Fitting a helical minibinder to a TMEM175 family protein

A surface built mainly from helices offers few free backbone groups, so a binder must recognize it largely through side chains. The chemical problem at this site, on a TMEM175 family protein from Weissella confusa, was to cover aromatic and aliphatic groups while accommodating the hydroxyls and histidines among them. The structures were computed, and all effects on binding are estimates that no experiment has tested.

Target sequence: MAYLVSFIITASFWVSHHLIISNIEKVDSGVLWTNALTFLPMSLVPITTAWFGEFPTRVAPSVTYGIVYVMSVIALYNLSHVIAKHLDDPAQQKRMWRVNRSRLWLIGIGLIGTGLAFVWPPITGGMVFVISGGWLFLRNVIHVRAIQDM

Starting binder, 72 residues: SLRRLLPRLLRLKEEIFYATFSVALYIALRSSPHNPRVANAAFAIFHYTQIIIDIIIMFKLYKETEEEERRR

In silico complex, binder last:
């Protein structure tokens, strides 16, 4: 069960990362290092997935899984912010900032789910699954509109 | 130029993502009920493959940007 949740989360993160990169006009050392920084929390995802999958009713694995999720979303937020700053087109920049503001909602919801893990540890997996699924659908809709705005 | 390179790299990334996701998900679904270590290994390989591809793509884009700025 936990591995399916992690597949959904990972797919959501990589679709988001793909869309962020598609907006790049240039890559300087700032962008390169910000992207490298996203790998720190994301490299922890398989480890926390294994731990949470073995002990889904334990508080420690569930809280750790939620924290790693929140750190990953924060990292994507930073990457999108840095890339958007390099854009010359104000309309494209505003679209990236609008999507990036929705990531603040994901961070808040993730923090709430992590806190609720102290009461019912499996809820962290459930909330992350719902958030990631919703985010993936929203990204798909936004991506289709961006293509048709061509 | 970056405008030509970026779509090629993104298409390659997309193809690798879908191929590895499909294989890893299939393996994880088949092995999850009775061998969770195999499911975790499939997920980890999928995940770390994406990280490696991203590093390569970013470095190529960085080199292309540097080359374009030198030409100006």
């Amino acid at each position: 069960m936990a591995y399916l949740v992690s597949f959904i989360i990972t797919a959501s993160f990589w679709v988001s990362h793909h869309l962020i990169i598609s907006n790049i006009e240039k890559v300087d050392s700032g962008v390169l290092w910000t992207n490298a920084l996203t790998f720190l929390p994301m490299s922890l995802v398989p480890i926390t997935t294994a731990w949470f999958g073995e002990f889904p009713t334990r508080v420690a694995p569930s809280v750790t899984y939620g924290i790693v999720y929140v750190m990953s979303v924060i990292a994507l937020y930073n990457l999108s912010h840095v890339i958007a700053k390099h854009l010359d087109d104000p309309a494209q920049q505003k679209r990236m900032w609008r999507v990036n503001r929705s990531r603040l909602w994901l961070i808040g919801i993730g923090l709430i789910g992590t806190g609720l893990a102290f009461v019912w540890p499996p809820i962290t997996g459930g909330m992350v699954f719902v958030i990631s699924g919703g985010w993936l659908f929203l990204r798909n809709v936004i991506h289709v509109r961006a293509i048709q705005d061509m | 130029s970056l405008r030509r390179l970026l779509p090629r790299l993104l298409r390659l990334k997309e193809e690798i993502f879908y191929a590895t996701f499909s294989v890893a998900l299939y393996i994880a679904l088949r092995s999850s009920p009775h061998n969770p270590r195999v499911a975790n290994a499939a997920f980890a390989i999928f995940h770390y493959t994406q990280i490696i591809i991203d590093i390569i793509i970013m470095f190529k884009l960085y080199k292309e940007t540097e080359e374009e700025e030198r030409r100006r």

Two binder helices lay along the site. Every substitution below was made in the binder, on the best design so far, which initially was the starting sequence.

1. Carrying Leu6→Pro + Pro36→Ala, the binder was predicted to attach less firmly. Leu6, in the first helix, had rested against the target's Ser22, and Pro36, in the second, against its Tyr3. The new design could not be placed reliably on the target. Proline lacks a backbone NH and may have disturbed the first helix, but the two substitutions were not separated.

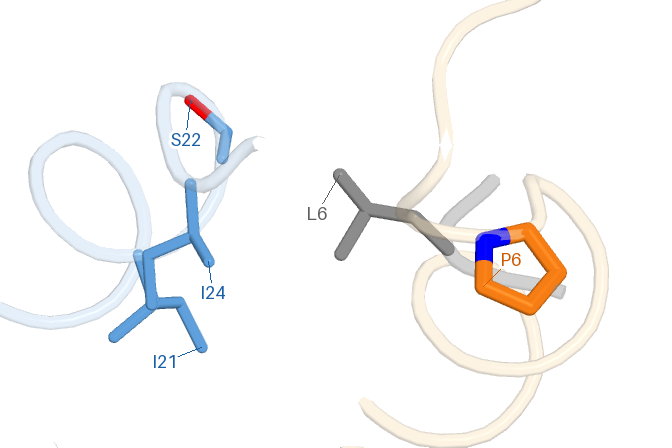
Leu6→Pro near target Ile21, Ser22 and Ile24, with the old side chain gray, the new one orange and target residues blue. Dashes in these pictures mark polar contacts in a single prediction; the text counts only contacts that most of the models share.

2. Relative to the starting design, Leu2→Glu + Phe46→Ile hardly altered the predicted association. Glu2 gave up leucine's contact with target Glu25, while Ile46, in the second helix, kept target Thr10 but no longer reached Phe7. Elsewhere, binder Arg37 gained a salt bridge to target Glu54, and binder Lys13 lost its hydrogen bond to target His17. These changes may have been minor or may have cancelled, and the pair was not kept.

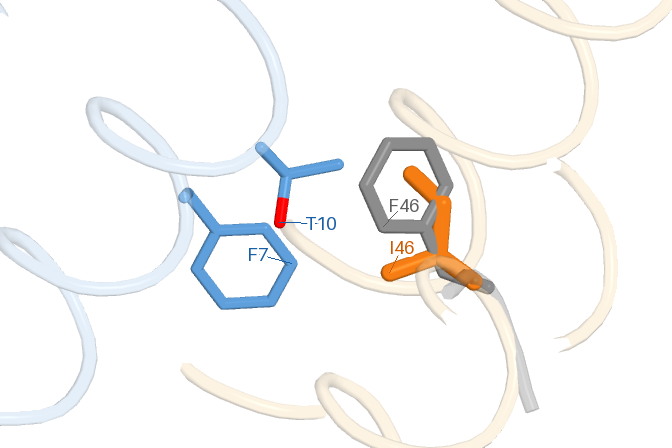
Phe46→Ile beside target Phe7 and Thr10.

3. With Asn40→Gln + Phe43→Met installed, the design was modelled as a superior binder. In the second helix, Gln40 retained target Ala50 and released Tyr3. Phe43 had touched the target's Ser6, Phe7, Thr10, Val45, Pro46 and Thr49, whereas Met43 kept Ser6 and Phe7 and reached Tyr3. Flexible methionine may have fitted this spot more comfortably than phenylalanine, although neither substitution could claim the credit alone. Both were carried forward.

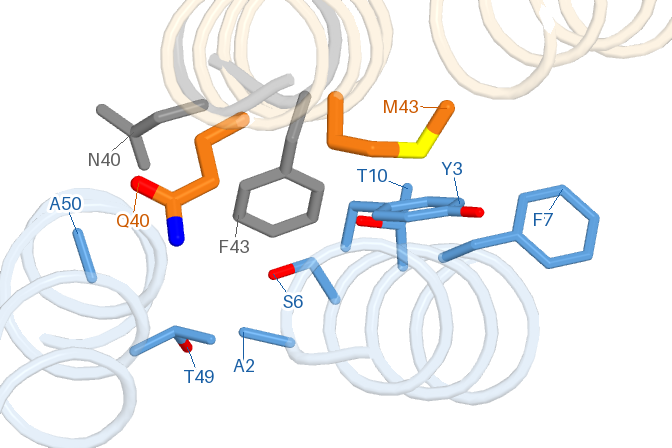
Asn40→Gln + Phe43→Met among target Tyr3, Ser6, Phe7, Thr10 and Ala50.

4. With Phe21→Leu + Phe46→Tyr in place, the binder roughly matched the best design so far in predicted binding. Leu21, in the first helix, still met target Phe7, and Tyr46 still met Phe7 and Thr10. Apparently an aliphatic group could replace the first ring, and the extra hydroxyl on the second found no target partner. Neither was adopted.

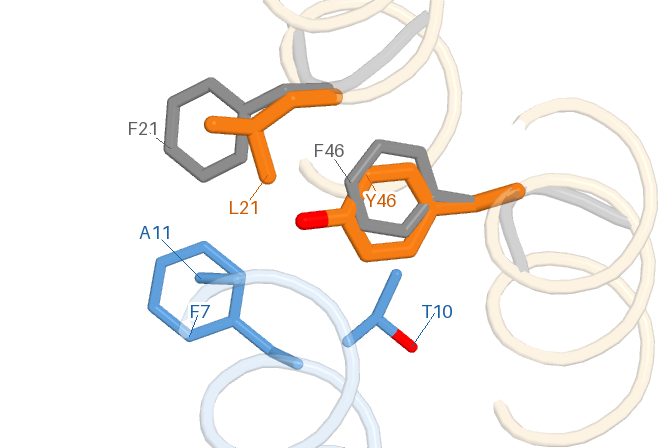
Phe21→Leu + Phe46→Tyr around target Phe7, Thr10 and Ala11.

5. The computed effect of Met43→Tyr + Tyr48→Ser on binding was negative. Tyr43 left target Tyr3, kept Ser6 and Phe7, and added Pro46 and a hydrogen bond to Thr10. Binder Tyr48 had lain against target Ser43 and Pro46, hydrogen-bonding to the Ser43 backbone, but the much shorter serine made no lasting contact. Losing that anchor plausibly outweighed any benefit at position 43.

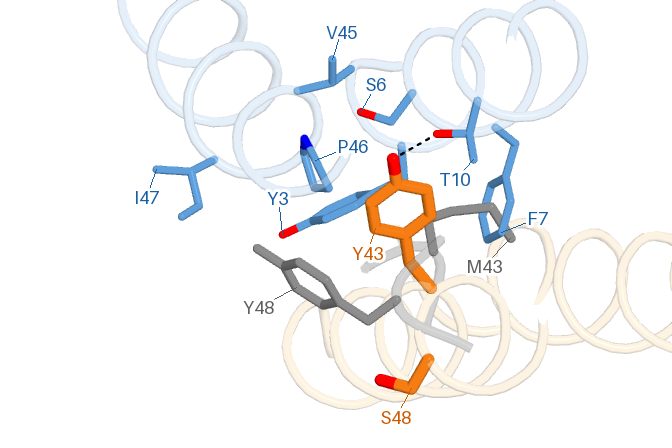
Met43→Tyr + Tyr48→Ser near target Ser6, Phe7, Thr10 and Pro46.

6. Carrying Phe21→Tyr + Ala44→Ser, the binder was expected to attach about as firmly as before. Tyr21 preserved the contact with target Phe7, while Ser44, in the second helix, only grazed the Pro46 that alanine had touched. Neither added hydroxyl made a hydrogen bond to the target, which may explain the lack of gain. The pair was set aside.

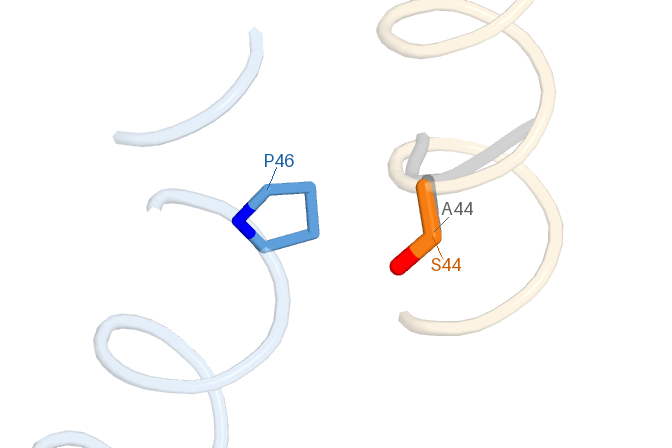
Ala44→Ser beside target Pro46.

7. Relative to the best design so far, Ser32→Phe left the predicted association essentially unchanged. Serine, late in the first helix, had both touched and hydrogen-bonded to target Tyr3; phenylalanine offered contact alone. The larger surface perhaps compensated for the lost bond, and Ser32 stayed.

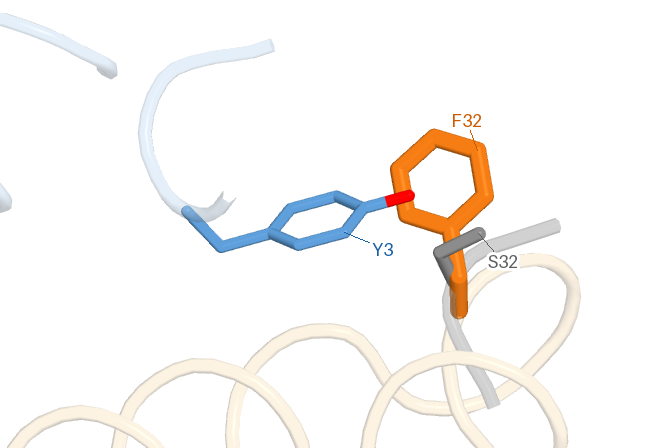
Ser32→Phe beside target Tyr3.

8. With Phe17→Tyr + Ala28→Glu installed, the design was computed to be an inferior binder. In the first helix, Tyr17 kept phenylalanine's contacts with target Ala11 and Trp14, and Glu28 still touched target Tyr3. However, binder Ser32 and Ala39 both lost hold of Tyr3, although binder Gln40 picked it up. A larger, charged group at position 28 may have unsettled the fit around that ring.

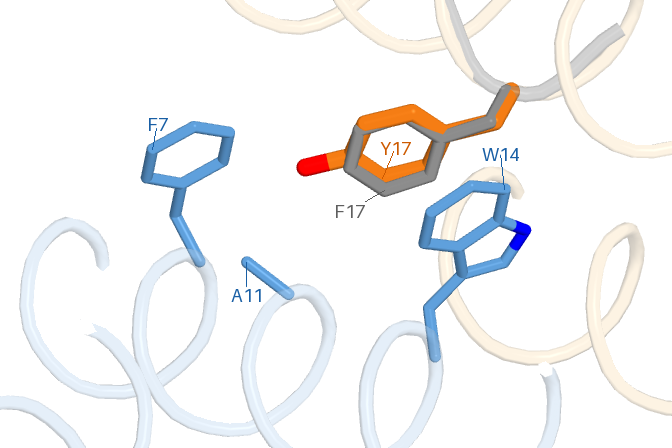
Phe17→Tyr near target Phe7, Ala11 and Trp14.

9. With Leu6→Met + Leu61→Tyr in place, the binder fell far below the best design so far in predicted binding. Leu6 had covered target Ile21 and Ser22, and Leu61, late in the second helix, had met Val27 in a target loop. No dependable bound arrangement emerged, leaving the cause unclear. Both designs that replaced Leu6 had now fared badly, but each included another substitution.

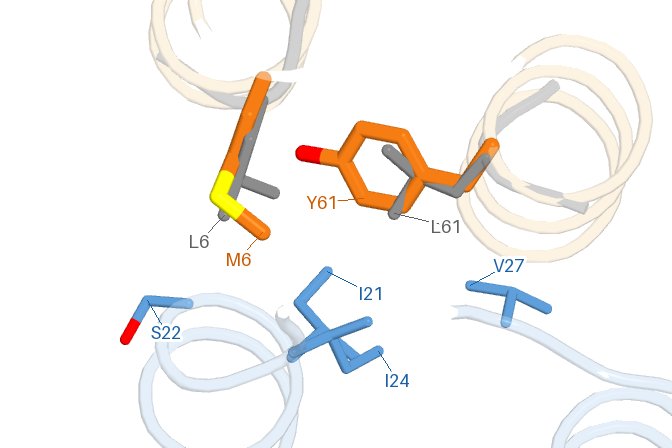
Leu6→Met + Leu61→Tyr near target Ile21, Ser22, Ile24 and Val27.

10. The predicted effect of Lys13→Leu on binding was strongly negative. This first-helix lysine had lain along target Trp14 and His18 and hydrogen-bonded to His17; with leucine, the complex could not be modelled with confidence. Lysine's long chain and polar tip seemed well suited to these rings. The hydrogen bond alone was probably not the explanation, since design 2 had lost it without a net penalty.

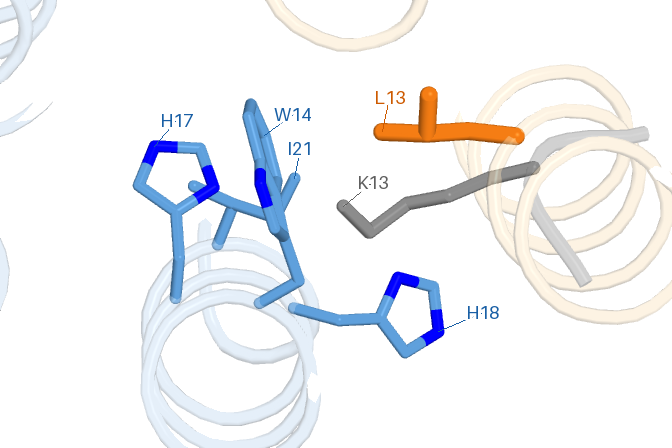
Lys13→Leu among target Trp14, His17, His18 and Ile21.

11. Carrying Phe17→Tyr + Ile51→Glu, the binder was predicted to attach with about equal firmness. Tyr17 again met target Ala11 and Trp14. Glu51, in the second helix, retained isoleucine's contacts with target Phe39 and Met42 and added a hydrogen bond to the Ser43 backbone, perhaps offsetting the cost of partly burying a charge. The pair was not kept, but the tolerance of Tyr17 pointed to Glu28 as the likelier liability in design 8.

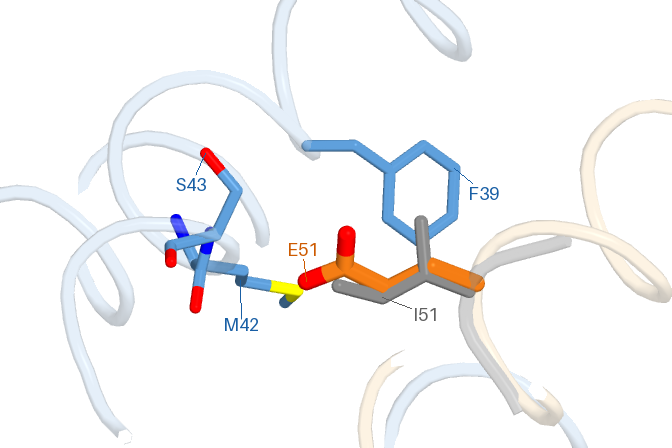
Ile51→Glu near target Phe39, Met42 and Ser43.

12. Relative to the best design so far, Phe21→Gln strengthened the modelled association. Glutamine touched target Phe7, as phenylalanine, leucine and tyrosine had. Elsewhere, binder Gln40 reached target Ala2, and binder Ser32 lost its hydrogen bond to target Tyr3. These contacts did not readily explain the gain, though position 21 evidently needed no aromatic ring. Gln21 was carried forward.

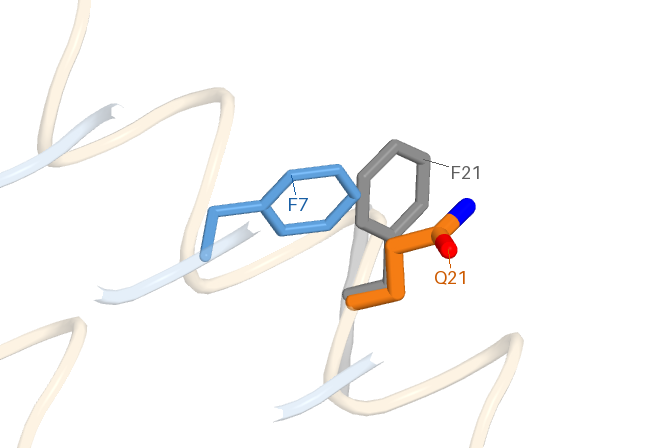
Phe21→Gln beside target Phe7.

13. With Phe17→Tyr + Met43→Tyr installed, the design was predicted to be a superior binder. Tyr17 preserved the contacts with target Ala11 and Trp14. Tyr43 kept methionine's hold on target Tyr3, Ser6 and Phe7, added Pro46, and hydrogen-bonded to Thr10 and the Ser6 backbone. Binder Ala24 and Ala28 also met target Phe7, which Gln21 released. The new bonds made Tyr43 the likelier contributor, and cast further suspicion on Ser48 in design 5. Both tyrosines were carried forward.

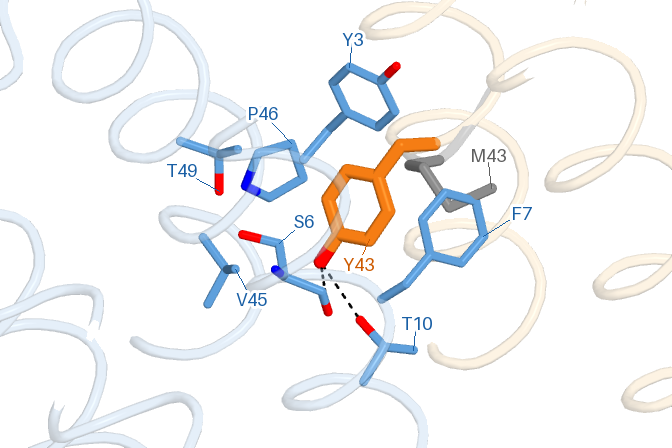
Met43→Tyr among target Tyr3, Ser6, Phe7, Thr10 and Pro46.

14. With Tyr17→Gln + Arg37→His in place, the binder greatly underperformed the best design so far in predicted binding. Gln17 kept target Trp14 but lost Ala11, while histidine, like arginine, only brushed target Glu54. Binder Tyr43 also lost target Tyr3 and its bond to the Ser6 backbone. Removing the ring at position 17 was the more plausible cause, since position 37 made so little contact, but it was not tested alone.

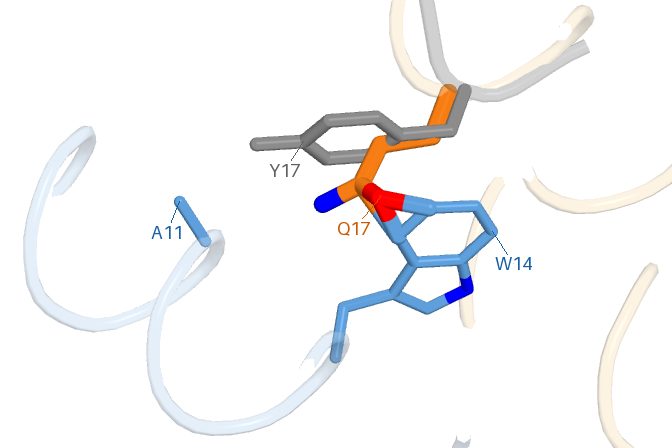
Tyr17→Gln beside target Ala11 and Trp14.

15. The computed effect of Tyr43→Phe on binding was strongly negative. The ring still met target Ser6, Phe7 and Pro46 and gained Val45, but it lost Tyr3 and both hydrogen bonds. Because only a hydroxyl had been removed, this comparison isolated its value. It probably satisfied the target's polar groups while holding the ring in a favorable position, something a flexible methionine may have needed less.

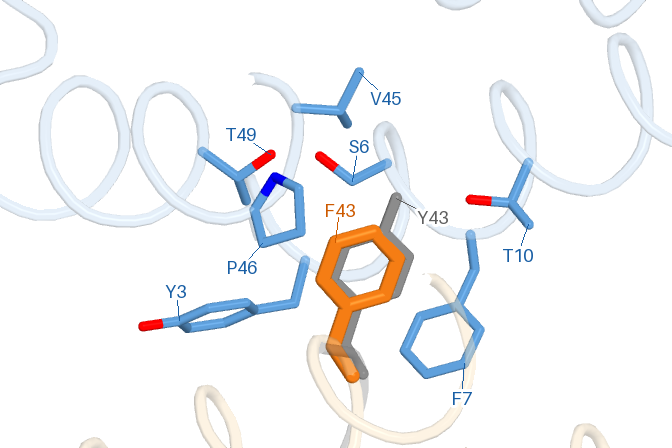
Tyr43→Phe among target Tyr3, Ser6, Phe7, Thr10, Val45 and Pro46.

16. Carrying Ala39→Arg + Ile55→Phe, the binder was expected to attach far less firmly. Both second-helix positions kept their partners, target Tyr3 and Phe39 respectively. However, binder Ala28 lost target Phe7, and the hydrogen bonds from binder Ser32 to target Tyr3 and from binder Gln40 to the target's Pro46 backbone disappeared. Either bulkier side chain could have pushed its neighbors out of position.

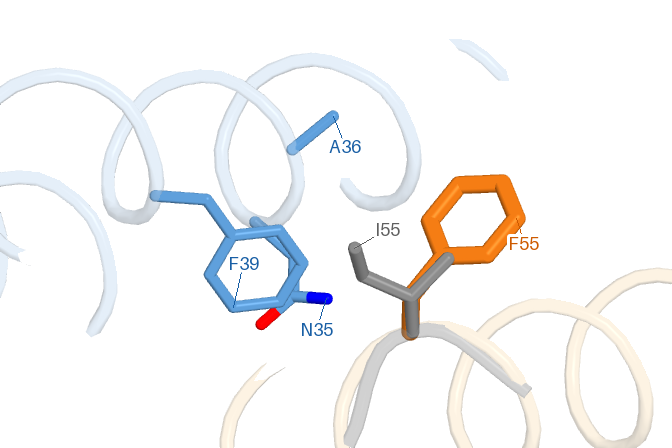
Ile55→Phe near target Asn35, Ala36 and Phe39.

17. Relative to the best design so far, Leu29→Asn weakened the predicted association. Both side chains, in the first helix, made only glancing contact with target Leu4. Binder Ser32 gained contact with target Tyr3, while binder Tyr43 lost it. The direct contacts explained little; asparagine, a poorer helix former than leucine, may have affected the binder's own structure.

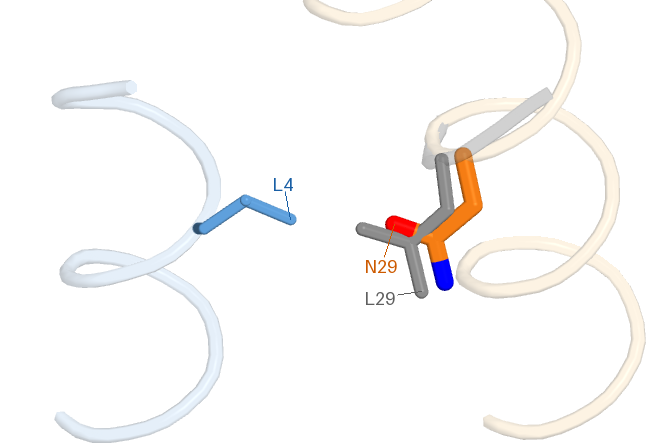
Leu29→Asn beside target Leu4.

Design 13 was the best overall. It differed from the start by Phe17→Tyr + Phe21→Gln + Asn40→Gln + Phe43→Tyr, had a confidently modelled interface, and was predicted to bind far better.

Final binder: SLRRLLPRLLRLKEEIYYATQSVALYIALRSSPHNPRVAQAAYAIFHYTQIIIDIIIMFKLYKETEEEERRR

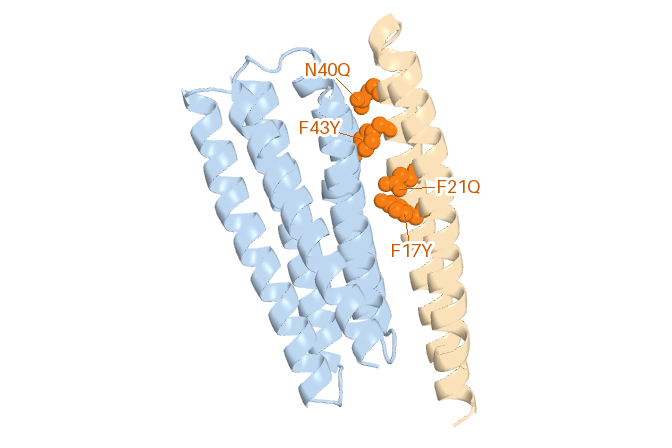
The final complex, with the target pale blue, the binder pale orange and the side chains that differ from the start as orange spheres.

For this target, the predictions favored side chains that combined nonpolar surface with a well-placed polar group. The clearest cases were binder Tyr43, bonding to target Ser6 and Thr10, and binder Lys13, lying among target Trp14, His17 and His18. Glutamine was preferred at binder position 21 and accompanied a gain at 40. Paired substitutions suggested keeping an aromatic ring at binder position 17 against target Ala11 and Trp14, and tyrosine at 48 against target Ser43 and Pro46. Binder positions 2, 32, 44, 46 and 51 tolerated the alternatives tried, while binder Met58, Tyr62 and Thr65 held the target's Val27 loop and were never varied.

The predictions argued against removing the hydroxyl at binder position 43, putting leucine at 13 or putting asparagine at 29. More tentatively, they favored keeping the binder's leucines at 6 and 61 and its isoleucine at 55, and avoiding large, charged replacements for its alanines at 28 and 39, beside the target's Tyr3.